Target: molybdopterin synthase sulfur carrier subunit from Chloroflexota

Target sequence: MKVKIVLFAGLRQAAGFKQRDLALPEGATVGDLLAQLADEGAGWLQRTFYIAVNQEYAGRDAVLHDGDEVAFLPPVSGGMERGSGG

Starting minibinder: SNEAVNDVFDDVIAEASGDALAMSAILKIRQRLISGGVDKSVQKFYEKLSSKSVRQKLLNGLDELIANDKSPKVRRNARKLKRDLEIAEKALNQ

Modelled complex:
Amino acid sequence: MKVKIVLFAGLRQAAGFKQRDLALPEGATVGDLLAQLADEGAGWLQRTFYIAVNQEYAGRDAVLHDGDEVAFLPPVSGGMERGSGG
Amino acid sequence: SNEAVNDVFDDVIAEASGDALAMSAILKIRQRLISGGVDKSVQKFYEKLSSKSVRQKLLNGLDELIANDKSPKVRRNARKLKRDLEIAEKALNQ
């Protein structure tokens, strides 16, 4: 299956791209997506961000489907999953 | 592609950084622009944007899409959205 990664705010500059397609195994989760990006050497994952799948906040256990949009967003106030500070 | 829409919303998202209520509302407004399912619920989302600078960046970005986007669908959706959000903006200023 294929998903679209979309980056916002400081993540665009850190990663050097605004959006890209990513191929994933069928049934992959957000956690699997993050692991695959980490295996590619995506150093920008060390920044603080939150994930939205099709415009709804999602955690690592959320299952992805073909054509999903995975947005990386700047942090908001409150306790959500985080990368390193930025 | 949705590149121009995402560029507009990048500015809006950056301006609203750290505001969970605003960020949630912005994502719902963006979803309506992309899907074309713009209805009056966008007015309720817009009213949650307490920062005038966030609201102004959103309206200015929609104007840019209306004037300059290559996709007729995006221009049409942006016009419909702008119309509804201006109603909400006028209500906020009364």

None of these binders has been made or tested, and all structures and binding effects are computed predictions.

## Trial 1: A20G

Q: Following A20G, how does the binder compare with its parent sequence, the starting design?

A: It is predicted to bind comparably, so the parent sequence stays. Binder A20, in helix 2, rests against target V76, which glycine only grazes. That small contact seems to matter little.

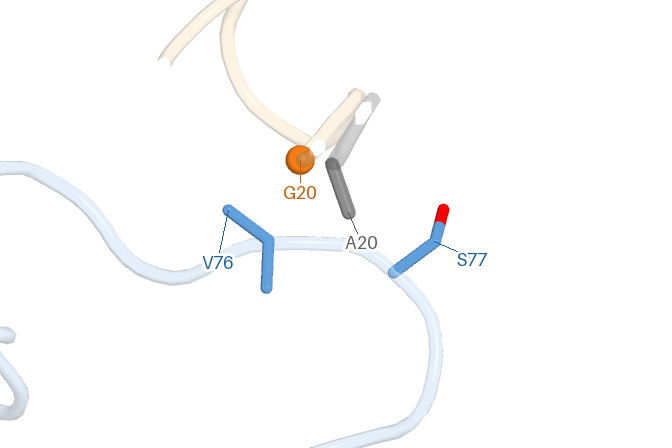
A20G near target V76 and S77, with the old side chain gray, the new one orange and target residues blue. In every panel, a dashed line is a polar contact in that particular model; the description keeps to bonds found in a majority of the models.

## Trial 2: L27S

Q: If L27S is made, does binding suffer?

A: Yes, predicted binding suffers, and the change is dropped. Binder L27, in helix 2, lies against target Q55, Y57 and L73. The variant cannot be placed reliably, but a small polar serine probably covers this partly hydrophobic patch poorly.

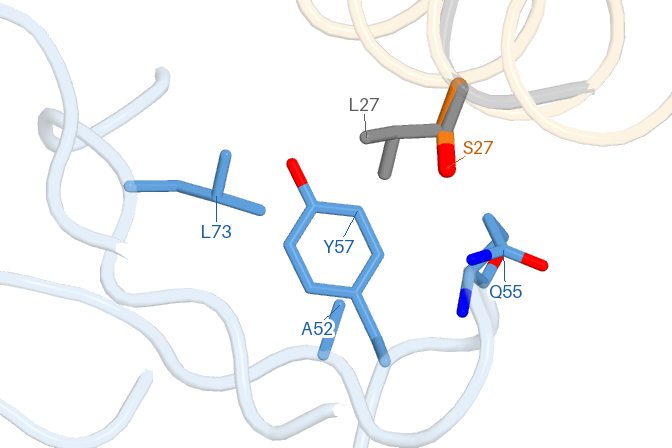
L27S laid onto the parent pose, with target A52, Q55, Y57 and L73.

## Trial 3: G18F+M23F

Q: Does G18F+M23F favor or disfavor binding?

A: It is predicted to do neither, and is not kept. Binder loop residue 18 loses its backbone hydrogen bond to target P75 and just brushes V76. In helix 2, residue 23 trades target V76 for L73 and P74. The new aromatic packing may offset the lost bond.

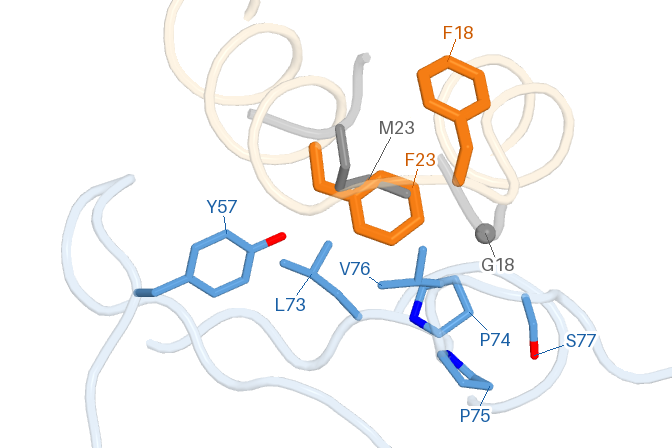
G18F+M23F with target Y57, L73, P74, P75, V76 and S77.

## Trial 4: E3D+D19Y

Q: How does binding shift, if at all, with E3D+D19Y?

A: Predicted binding shifts downward, and the parent sequence stays. Binder E3, in helix 1, and D19, in a loop, only skim target Q19 and V76, respectively. With no dependable model of the variant, these contacts explain little, and this trial cannot separate the changes.

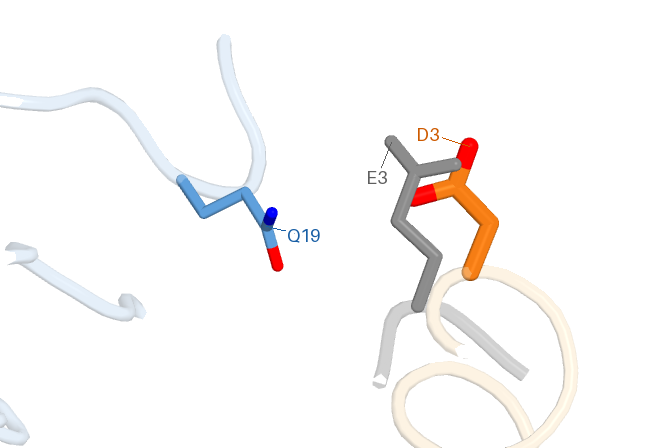
E3D beside target Q19.

## Trial 5: E3Q+R30Q

Q: If we introduce E3Q+R30Q, should we expect the binder to improve?

A: No, expect a large decline, so neither change is kept. Binder R30, in helix 2, forms a salt bridge with target E69, while E3 hardly reaches target Q19. Neutral glutamine cannot keep that bridge, but the variant's placement is uncertain and either change could be responsible.

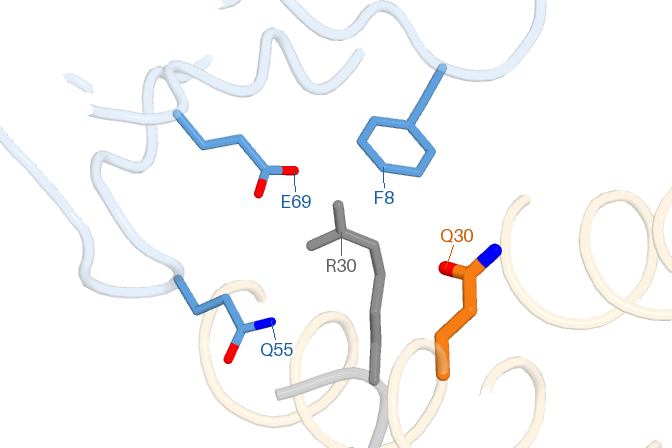
R30Q with target F8, Q55 and E69.

## Trial 6: D19Y

Q: Following D19Y alone, how does the binder compare with the parent sequence?

A: It is predicted to bind far worse and is set aside. No clear bound arrangement emerges, and the faint contact of binder D19 with target V76 does not explain the loss. This change could suffice to account for the decline in trial 4.

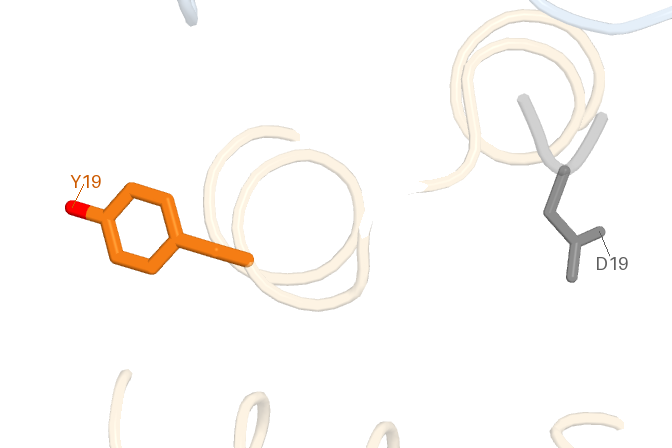
D19Y laid onto the parent pose, with no target residue close enough to draw.

## Trial 7: D7W

Q: Would binding suffer with D7W?

A: Yes, it is expected to suffer, so D7 stays. This helix 1 aspartate forms salt bridges with target R12 and K18. The variant has no trustworthy pose, but bulky, uncharged tryptophan likely suits these positive residues poorly.

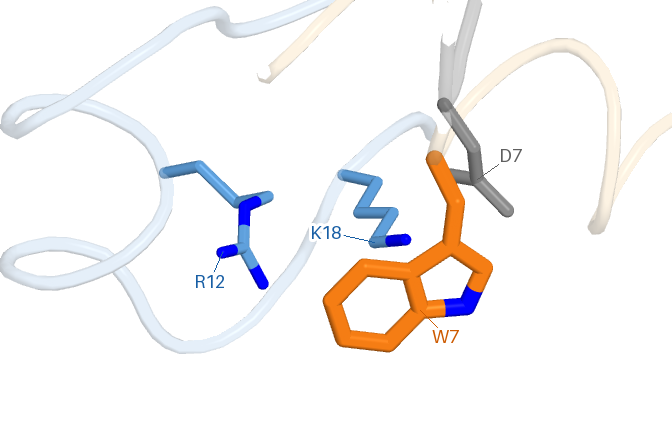
D7W with target R12 and K18.

## Trial 8: D10M+Q31T

Q: Is binding favored or disfavored by D10M+Q31T?

A: It is strongly disfavored in the prediction, and the pair is dropped. Binder D10, in helix 1, sits against target F8 and R12, hydrogen-bonds to the A9 backbone and forms a salt bridge with R12. Binder Q31, in helix 2, leans on target Q55. Methionine's inability to replace those polar bonds is a plausible cause, though the pose is unresolved and Q31T may contribute.

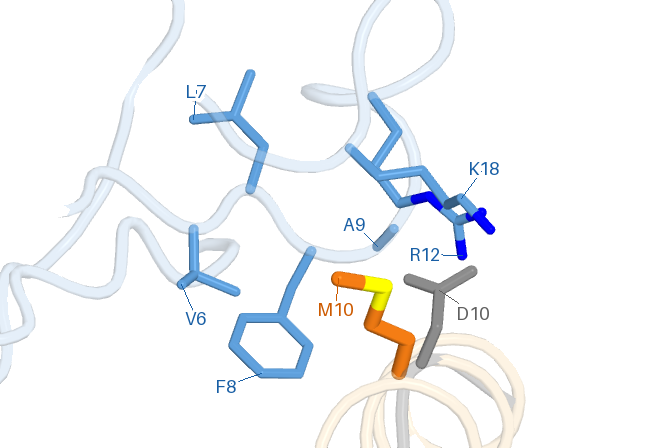
D10M with target V6, L7, F8, A9, R12 and K18.

## Trial 9: R30S

Q: Which way, if any, does binding shift with R30S?

A: Predicted binding shifts upward, and this variant becomes the parent sequence. Binder residue 30 gives up its salt bridge with target E69 and merely grazes Q55, while binder Q31 gains a hydrogen bond to target E56. The smaller side chain may let helix 2 settle differently.

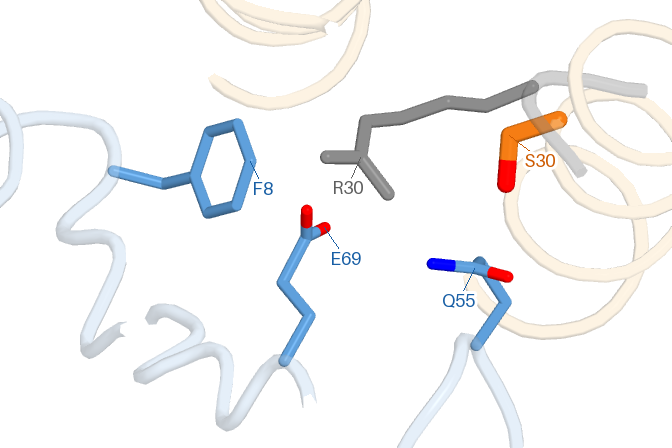
R30S with target F8, Q55 and E69.

## Trial 10: D10S+A91R

Q: Should we expect improvement from D10S+A91R?

A: No, expect a decline, leaving the parent sequence unchanged. Binder S10 keeps the packing on target F8 and R12 and the bond to the A9 backbone, but loses the salt bridge. Binder Q31 also loses its bond to target E56, and binder I34 its contact with target Q55. Position 91, in binder helix 5, has no lasting contact either way, but its effect is not isolated.

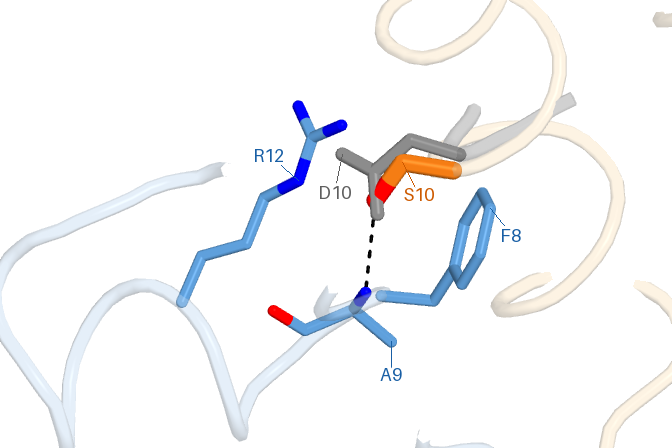
D10S with target F8, A9 and R12.

## Trial 11: D7L

Q: After D7L, how does binding compare with that of the parent sequence?

A: It is predicted to be far worse, and D7 is retained. The variant cannot be positioned with confidence. Like tryptophan, leucine offers no charge to target R12 and K18, suggesting that those salt bridges matter.

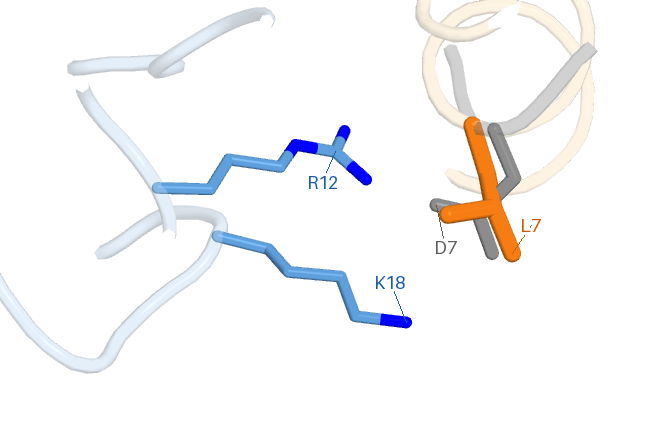
D7L laid onto the parent pose, with target R12 and K18.

## Trial 12: Q31M

Q: If Q31M is made, does binding suffer?

A: Yes, modelled binding suffers, so Q31 stays. Methionine still rests on target Q55 but loses the hydrogen bond to E56. Binder L27 gains contact with target Q55, apparently too little to make up for the polar amide.

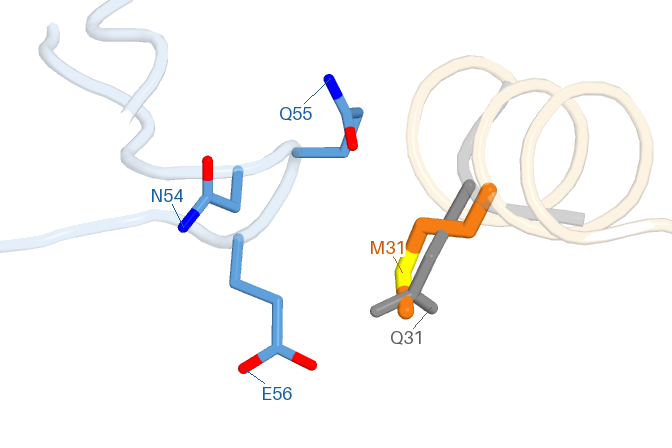
Q31M with target N54, Q55 and E56.

## Trial 13: D10E

Q: Does D10E favor or disfavor binding?

A: It is predicted to disfavor binding strongly and is discarded. Glutamate keeps the charge but adds a methylene group. The snug site beside target F8, A9 and R12 may need a short side chain, though no reliable pose confirms this.

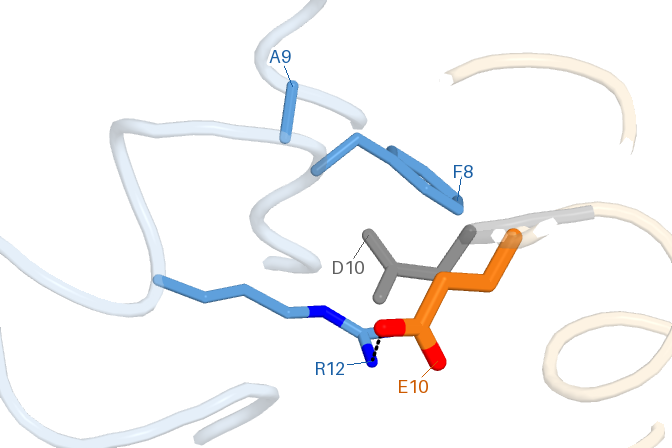
D10E with target F8, A9 and R12.

## Trial 14: S50K

Q: How does binding shift, if at all, with S50K?

A: No real shift is predicted, and the parent sequence stays. This binder loop position makes no persistent target contact as serine or lysine, so the added charge probably has no partner.

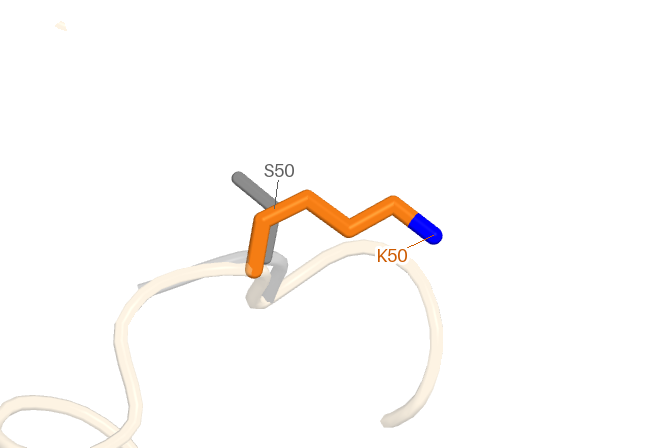
S50K, with no target residue close enough to draw.

## Trial 15: D7K+D10P

Q: If we introduce D7K+D10P, should the binder improve?

A: No, expect a steep decline, and neither change carries forward. The bound arrangement is uncertain, but both acidic partners of target R12 are gone. Lysine may repel target R12 and K18, and proline may distort binder helix 1.

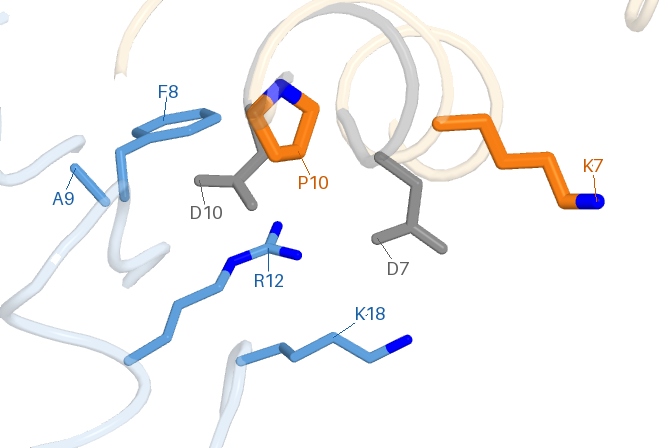
D7K+D10P laid onto the parent pose, with target F8, A9, R12 and K18.

## Trial 16: L27I

Q: Following L27I, how does the binder compare with the parent sequence?

A: It is predicted to bind worse, so L27 stays. Isoleucine keeps the contacts with target Y57 and L73 and adds Q55, but binder Q31 loses its hydrogen bond to target E56. Branching close to the backbone may disturb the fit of helix 2.

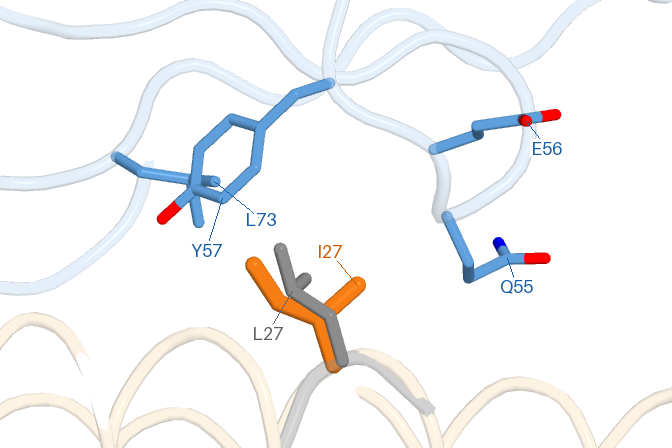
L27I with target Q55, E56, Y57 and L73.

## Trial 17: D10S+S24I

Q: Would binding suffer with D10S+S24I?

A: No, predicted binding improves greatly, making this the parent sequence. Binder S24, in helix 2, has no stable contact, whereas I24 nestles against target Q55, E56 and Y57. Binder S10 loses the salt bridge to target R12 but keeps its other contacts.

The pose shifts. Binder N6 gains a backbone hydrogen bond to target R12, and binder I13 and A14 reach target L73 and A9, respectively. Binder E3, N6 and M23 lose their respective packing on target Q19, V6 and V76. Since D10S accompanies a decline in trial 10, the added nonpolar bulk of I24 is the likelier cause, but neither change is tried alone.

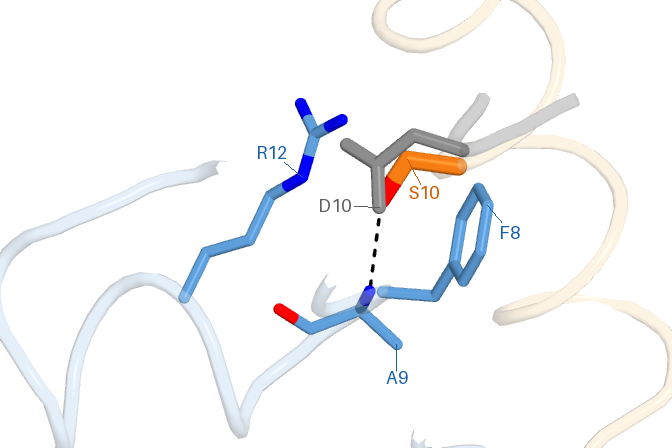
D10S with target F8, A9 and R12.

## Trial 18: S30R

Q: Is binding favored or disfavored by S30R?

A: It is favored in the prediction, and the variant becomes the parent sequence. Binder S30 has no steady partner here, while arginine lies against target F8 and restores the E69 salt bridge. Binder L27 gains packing on target L73, and binder Q31 a hydrogen bond to target Q55. This reverses trial 9, suggesting that arginine's value depends on the surrounding pose.

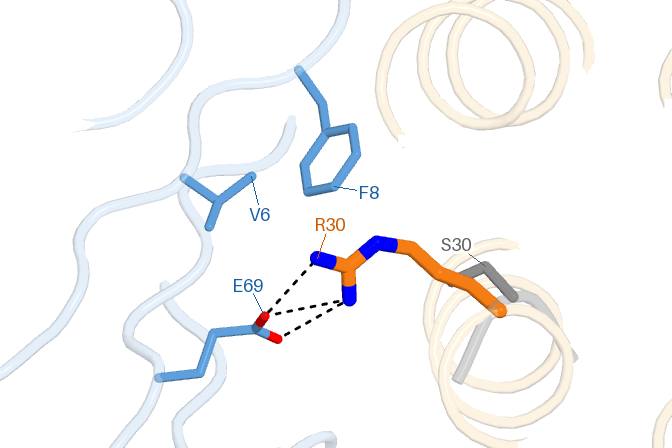
S30R with target V6, F8 and E69.

## Trial 19: E3I

Q: Which way, if any, does binding shift with E3I?

A: Predicted binding holds steady, and the change is not kept. Binder residue 3 swaps a glancing contact with target K18 for one with Q19, consistent with a peripheral role.

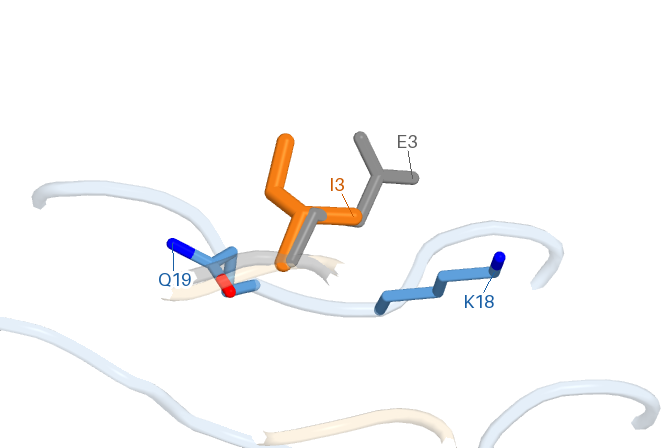
E3I with target K18 and Q19.

## What the predictions favor

The best design carries D10S+S24I relative to the start and is predicted to bind far better, with a confidently modelled interface.

Final sequence: SNEAVNDVFSDVIAEASGDALAMIAILKIRQRLISGGVDKSVQKFYEKLSSKSVRQKLLNGLDELIANDKSPKVRRNARKLKRDLEIAEKALNQ

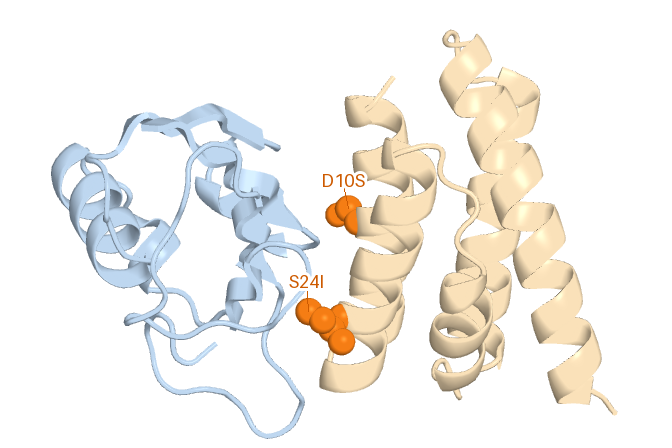
The final complex, with the target pale blue, the binder pale orange and side chains that differ from the start as orange spheres.

On binder helix 1, the predictions favor an acidic D7 facing target R12 and K18, and a short polar residue at position 10 that bonds to the target A9 backbone: aspartate, or serine when paired with I24. Nonpolar binder I13 and M23 cover target L73 and P74.

On helix 2, they favor hydrophobic I24 against target Q55, E56 and Y57, and leucine at 27 against target F8, Q55, A71 and L73. Polar contacts border this patch: binder K28 and R30 pair with target E56 and E69, respectively, and binder Q31 hydrogen-bonds to target Q55. Arginine at 30 is preferred to serine only once D10S+S24I is present.

The predictions argue against hydrophobic residues at binder position 7, longer side chains at 10, tyrosine at 19, serine or isoleucine at 27, and methionine at 31.